The target is the anti-sigma B factor antagonist from Quadrisphaera sp. DSM 44207.

Target sequence: MQSHRVGDRTVLRVTGELDVATAPHLDAAAHDALSTGCPLVVDLSTCTFLDSTGARAVGLVARAGARAGAAVALVCPPSARIPRRVVDHVGLAVVVPVVDTLDEALRA

Starting nanobody, numbered sequentially along the chain: QVQLQESGGGLVQAGGSLRLSCAASGNTSDIYVMGWYRQAPGKEREFVAAITTGGRTAYADSVKGRFTISRDNAKNTVYLQMNSLKPEDTAVYYCASDFGEYWGQGTQVTVSS

This is the structural model for those sequences.
């Protein structure tokens, strides 16, 4: 998982699996990023596997953003078939905008 | 800890309506999202609807226009109004908080043709 800045936003890019073993890394990185008050993008475009535990971790990041007053967006393109199916199946759109590209997340 | 109790399930004919309730008790102040999921025999559990404490809602495509989720924050209770029921809506319906942190025991909904 990689963190970098684009404009006024922090982008957390998840590569590989997001599951019970890796979700703590997302949680830690999101808390660090949200401590600055800047908007946050969670980018699943290079994520190859997502399960319900990983999806819940994204939902908790969205909750943390809401509590901190910081906007959170989720990049999950249709081409990331396994992660996108899980994102849709658990209903993450209720708490976080789900967009197809990083450019879309940055324009929001 | 949080306890979730579903009620309102039952047998109904196709085209009919049911309203499910989910009462949350215990340490409910941290709940951000309440949702309904369902599981038919031999199938994976699937998302039905969710609502945030702020009232934002989302629905599975298969139920949009037929089901309505609502909440009463004073009662810590979430409702699922199910209209125009179809046999394919037959399932055990589960209430969950925060994408599955806590689950209810489930309530059976059976829609006969």
């Amino acid at each position: 998982m990689q963190s970098h800045r684009v404009g006024d936003r922090t982008v957390l890019r998840v590569t590989g699996e997001l599951d019970v073993a890796t979700a703590p890394h997302l949680d830690a990185a999101a808390h660090d990023a949200l401590s600055t008050g800047c908007p946050l993008v969670v980018d699943l475009s290079t994520c190859t596997f997502l399960d319900s535990t990983g999806a819940r971790a994204v939902g908790l990041v969205a909750r943390a953003g809401a509590r901190a007053g910081a906007a959170v967006a989720l990049v999950c393109p249709p081409s990331a078939r396994i992660p996108r199916r899980v994102v849709d199946h658990v209903g993450l759109a209720v708490v976080v905008p789900v967009v197809d590209t990083l450019d879309e997340a940055l324009r929001a | 800890q949080v306890q979730l109790q579903e009620s309102g399930g039952g047998l109904v004919q196709a085209g009919g309506s049911l309203r499910l309730s989910c009462a949350a008790s215990g340490n409910t102040s941290d709940i951000y999202v309440m949702g309904w999921y369902r599981q038919a025999p031999g199938k994976e559990r699937e998302f039905v609807a969710a609502i945030t404490t702020g009232g934002r809602t989302a629905y599975a495509d298969s139920v949009k226009g037929r089901f309505t989720i609502s909440r009463d924050n004073a009662k810590n209770t979430v409702y699922l109004q199910m209209n125009s029921l179809k046999p394919e809506d037959t399932a055990v319906y589960y209430c969950a908080s925060d994408f599955g942190e806590y689950w209810g025991q489930g309530t059976q909904v059976t829609v006969s043709s």

Every structure and every verdict on binding here comes from computation, not measurement.

The first mutant carries F99S in the binder's CDR3, and predicted affinity falls sharply. The phenylalanine lies against target G59, L92, V94 and V95, a nonpolar patch. With serine, no reliable binding arrangement emerges, probably because a small polar side chain cannot cover that surface. The starting sequence remains the working design.

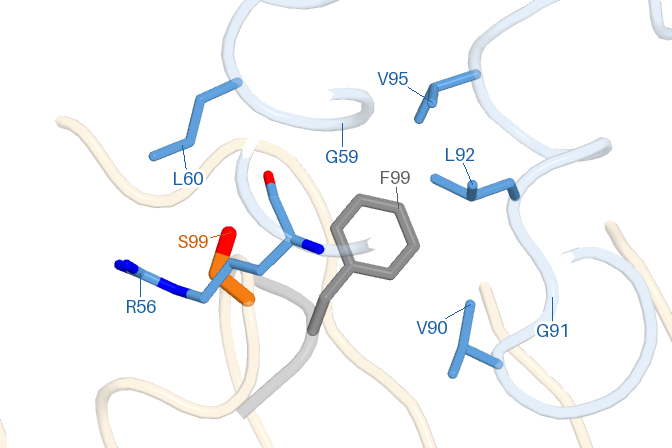
F99S is overlaid on the earlier pose near target G59, L92 and V95, with the old side chain in gray, the new one in orange and target residues in blue. Each close-up shows one of several predicted models, with close polar atoms joined by dashes; the discussion ignores those that don't recur across predictions.

Combining Y32R in CDR1, R56G in CDR2 and D98S in CDR3 is strongly disfavored by the calculation. In the working design, binder Y32 rests on target R63 and V95, binder D98 forms a salt bridge with that same arginine, and binder R56 grazes target A93, V94 and V95. The mutant cannot be placed with confidence. Removing an acid and adding a positive charge near target R63 may be costly, but no single edit can be blamed.

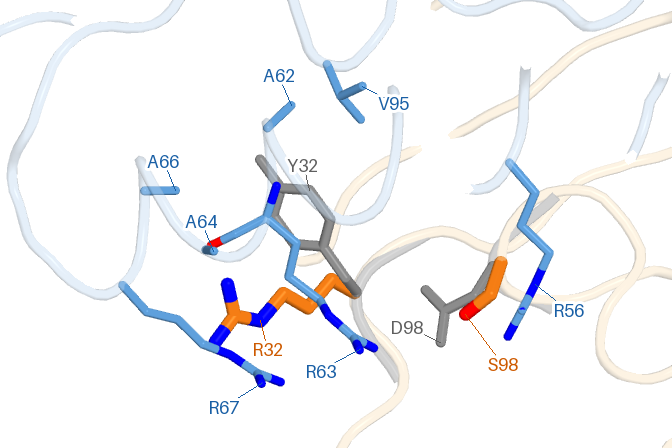
Y32R and D98S are laid onto the earlier pose, with target R56, R63 and V95.

The CDR2 edits A50K, R56P and A58F are together predicted to be very harmful. Both binder alanines sit against target V94, which binder R56 only brushes. The mutant has no dependable pose, so the explanation is tentative: lysine and phenylalanine may crowd the valine, or proline may distort the loop.

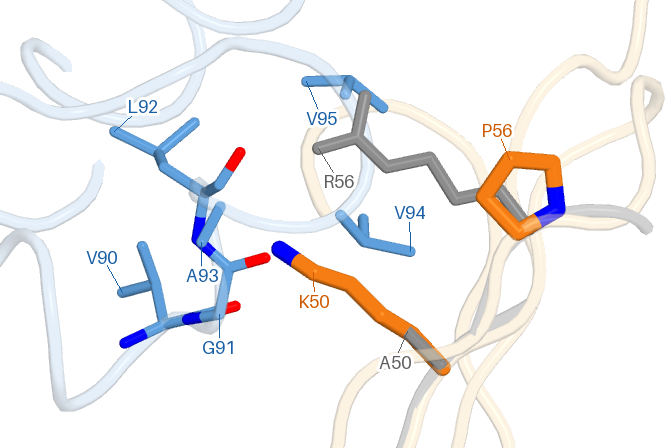
A50K and R56P appear on the earlier pose beside target A93, V94 and V95.

With Y32L, D98Y and F99N, predicted affinity drops far below that of the working design. These edits replace the binder's ring against target R63, its acid paired with R63, and its ring on the nonpolar patch. The new contacts cannot be established. A polar residue at binder position 99 recalls F99S, although the other edits may contribute too.

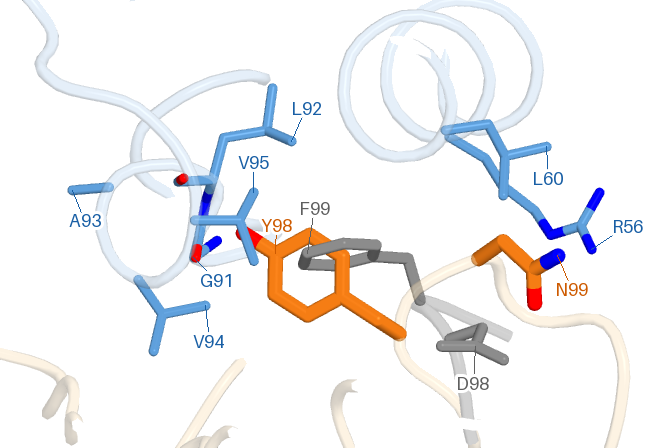
F99N and D98Y are superimposed on the earlier pose near target R56, L60, L92 and V95.

On its own, F99P is heavily disfavored by the calculation. The phenylalanine's packing against target G59, L92, V94 and V95 gives way to an uncertain pose. Proline is largely nonpolar, but it is short and constrains the backbone, which suggests that this position needs reach and a suitable loop shape as well as hydrophobicity.

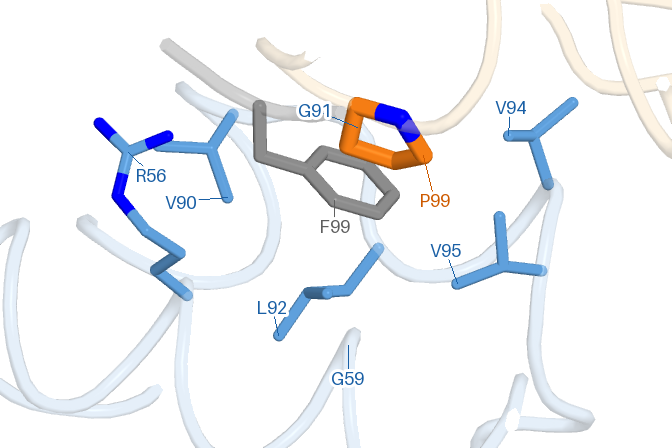
F99P is shown with target G59, L92, V94 and V95.

The CDR3 edit E101Y is predicted to be harmless but no real help. Glutamate lies against target R56, and tyrosine reaches both R56 and T53. Meanwhile binder D98 gains packing and a salt bridge with target R56, while binder F99 loses touch with target G59. These changes may offset each other, and the edit is not kept.

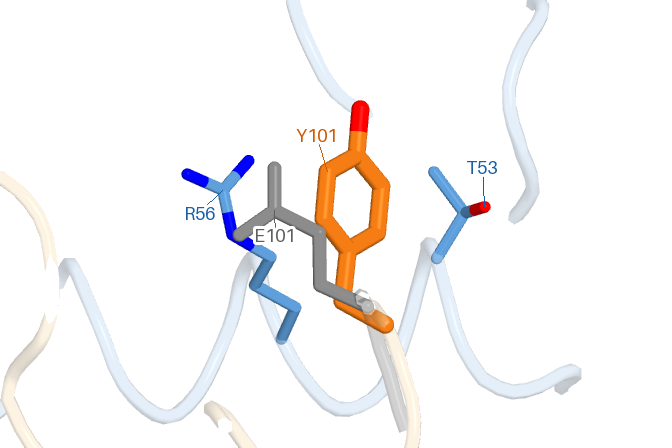
E101Y is drawn beside target T53 and R56, with the old binder laid onto the new pose.

When T57Y and A58D in CDR2 are joined by E101Q, predicted affinity rises. The contacts do not explain why: binder position 57 still only skims target V94, position 58 still rests on it, and position 101 still lies against target R56. None of the edits can be credited separately, and all three enter the working design.

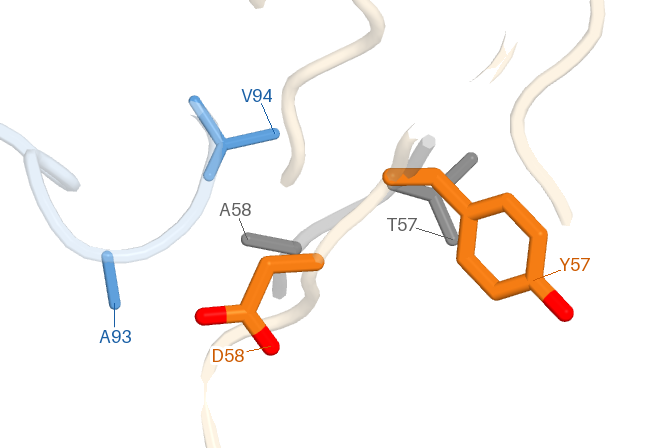
A58D and T57Y are shown next to target A93 and V94.

The next edit, F99I, is predicted to be helpful and is carried forward. Isoleucine keeps the contacts with target L92 and V95, gives up G59 and V94, and adds V90 and R56, including a backbone hydrogen bond to the arginine. Binder Y32 now meets target G59 and hydrogen-bonds to its backbone, while binder V33 reaches target V95. Unlike serine or proline, a bulky branched side chain seems able to cover the patch while letting CDR1 settle against the target.

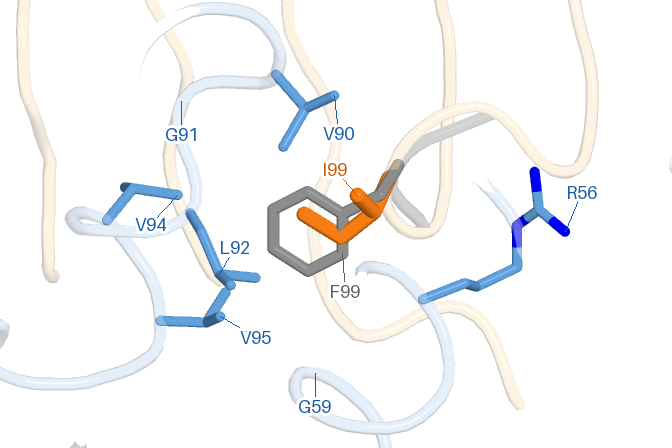
F99I is seen among target R56, V90, L92 and V95.

Making Y32I in this background lowers predicted affinity steeply. The tyrosine's hydrogen bond to target G59 and its packing against G59, R63 and V95 are exchanged for contact with L60 alone. Binder I99 also shifts, gaining target A55 but losing L92 and V95. The cost may therefore arise in both loops, and the working design keeps its tyrosine.

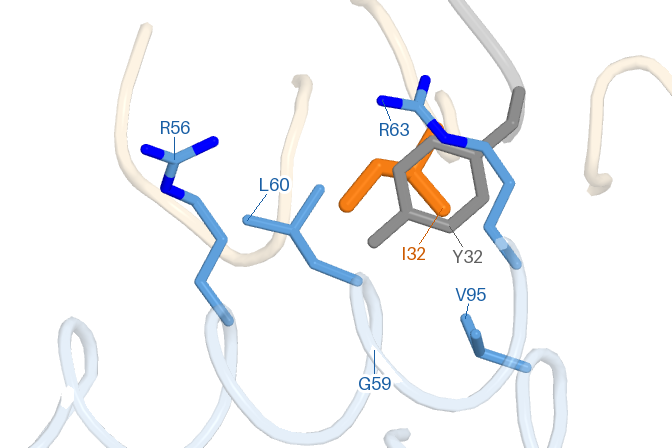
Y32I is pictured with target G59, L60, R63 and V95.

A mutant bearing D30R, I99Q and Q101D is strongly disfavored by the calculation. Beforehand, binder D30 makes a backbone hydrogen bond to target R63, binder I99 covers the nonpolar patch, and binder Q101 leans on target R56. Afterward, the pose is too uncertain to read. Polar glutamine at position 99 is a plausible cause, given the serine result, but its effect is not isolated.

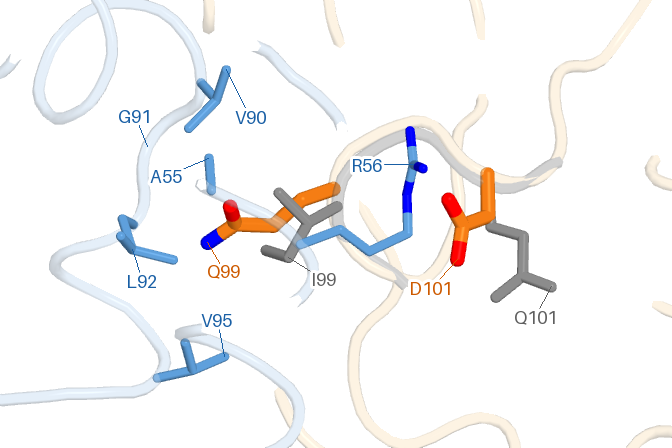
I99Q and Q101D are placed on the earlier pose near target R56, V90, L92 and V95.

The CDR1 edit D30S leaves predicted affinity about where it was. Serine preserves the backbone hydrogen bond to target R63, which suggests that the acidic side chain contributes little. Binder Y32 loses its hydrogen bond to target G59 at no evident cost, so that bond alone is unlikely to explain the Y32I result. The working design is unchanged.

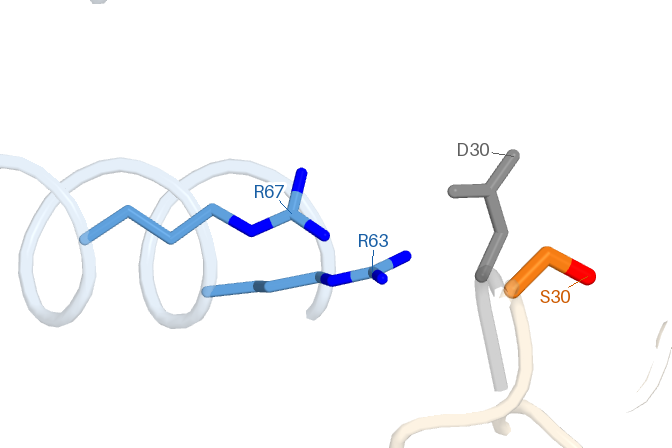
D30S is shown alongside target R63 and R67.

Bringing D30S and Y32I together with I99F, a return to phenylalanine, is favored by the calculation, and all three edits are adopted. The backbone hydrogen bond from binder position 30 moves from target R63 to target R56. At binder position 32, isoleucine lies on target G59 and L60, giving up the tyrosine's hydrogen bond and its contacts with R63 and V95. Binder F99 lacks the backbone hydrogen bond of I99, but retains packing against target R56, V90, L92 and V95 and adds A55, G91 and V94.

Elsewhere, binder D98 gains packing and a salt bridge with target R56, binder Q101 gains a hydrogen bond to target S52, and binder V33 leaves target V95. Thus Y32I, very harmful alone in the prediction, is accommodated in this combination. One reading is that the larger ring at position 99 holds the patch that I99 partly loses when the tyrosine goes, though a role for D30S cannot be excluded.

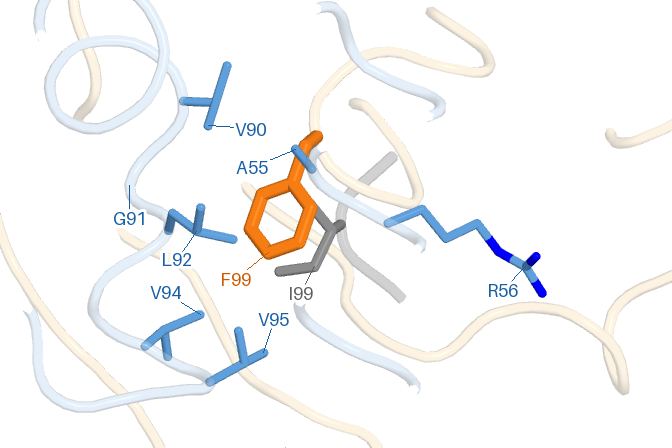
I99F is drawn amid target A55, R56, V90, L92, V94 and V95.

In the binder's CDR2, R56K is predicted to make little difference. The arginine of the working design hydrogen-bonds to the backbone of target V94, whereas lysine only grazes that residue. The bond appears dispensable, at least when a long, positively charged side chain remains. Arginine is retained.

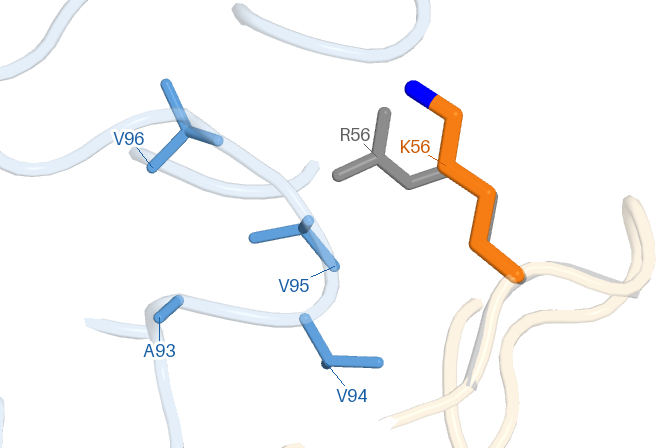
Binder R56K is shown near target A93, V94, V95 and V96.

The binder edits R56F, D98N and Q101R produce a large fall in predicted affinity. They replace the arginine bonded to target V94, the acid paired with target R56, and the glutamine that hydrogen-bonds to target S52 and T53. No trustworthy pose results. Neutralizing D98 while placing a new positive charge near target R56 could be electrostatically unfavorable, but the edits are not tested separately.

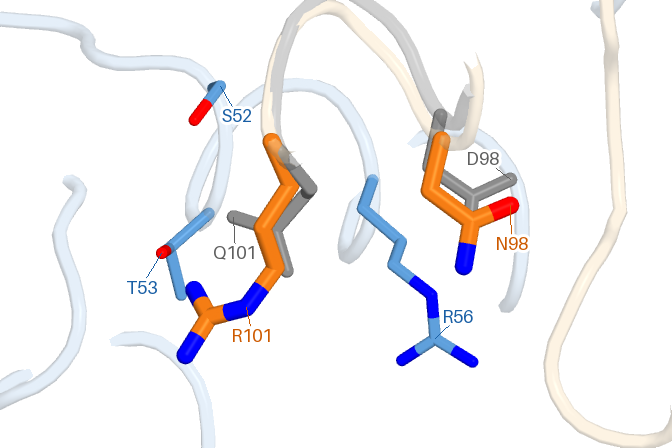
Q101R and D98N are overlaid on the earlier pose with target S52, T53 and R56.

Taken alone, binder R56V is predicted to be harmful. Valine makes only glancing contact with target V94, without the hydrogen bond. Binder Q101 also loses its packing against target R56, although framework R45 gains a backbone hydrogen bond to target H89. Since lysine gives up the V94 bond without penalty, the loss of length or positive charge is the likelier cause.

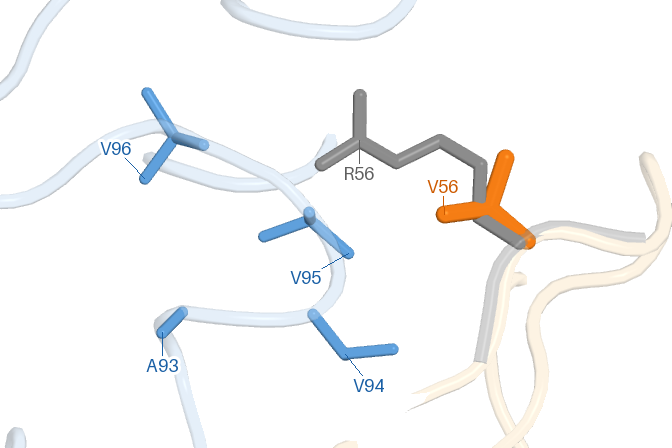
Binder R56V appears beside target A93, V94, V95 and V96.

For the mutant with A50Y, Y57S and G100S, predicted affinity falls a long way. In the working design, binder A50 rests on target V94, binder Y57 skims that valine, and binder G100 lightly touches target S52. The mutant's placement is unresolved. Tyrosine may be too large for position 50, as lysine may have been, but both come with other edits.

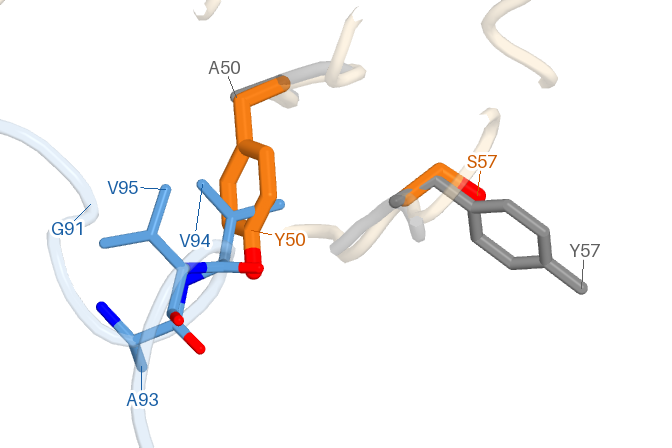
A50Y and Y57S are set on the earlier pose near target G91, A93, V94 and V95.

The best design overall carries D30S, Y32I, T57Y, A58D and E101Q, with F99 restored. Its predicted affinity is far above that of the start, and its interface is modelled with confidence.

Final sequence: QVQLQESGGGLVQAGGSLRLSCAASGNTSSIIVMGWYRQAPGKEREFVAAITTGGRYDYADSVKGRFTISRDNAKNTVYLQMNSLKPEDTAVYYCASDFGQYWGQGTQVTVSS

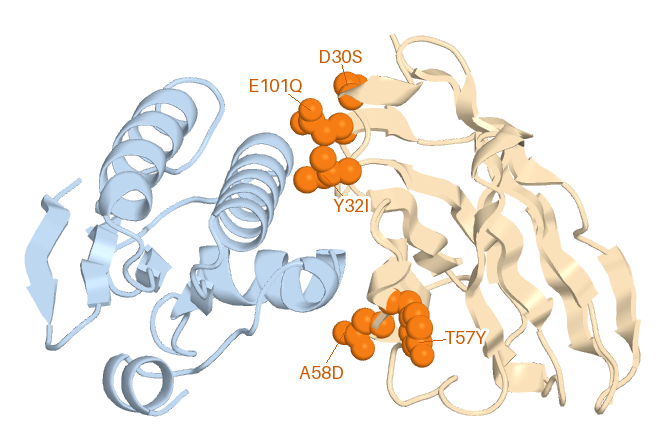
The whole final complex is shown with the target in pale blue, the binder in pale orange and the side chains that differ from the start as orange spheres.

Against this target, the predictions favor above all a bulky hydrophobic side chain at binder position 99, covering the patch around target V90, L92 and V95. It is best chosen together with binder position 32: I99 is favored alongside Y32, while the best combination has F99 with S30 and with I32 against target G59 and L60. Beside this nonpolar core, the favored design surrounds target R56 with an acid at binder position 98, a backbone hydrogen bond from position 30, and a neutral polar glutamine at 101 that also bonds to target S52 and T53.

Around target V94, the preferred CDR2 has a small A50, along with T52, Y57, D58 and a long basic residue, arginine or lysine, at 56. The framework completes the modelled interface, with binder Y37 and F47 on target V90 and binder E44 paired with target R85, though these positions are never varied. The calculation disfavors serine or proline at binder position 99, isoleucine at both 32 and 99, and valine at 56. On the weaker evidence of combined edits, it also argues against other polar residues at 99, bulk at 50 and loss of the acid at 98.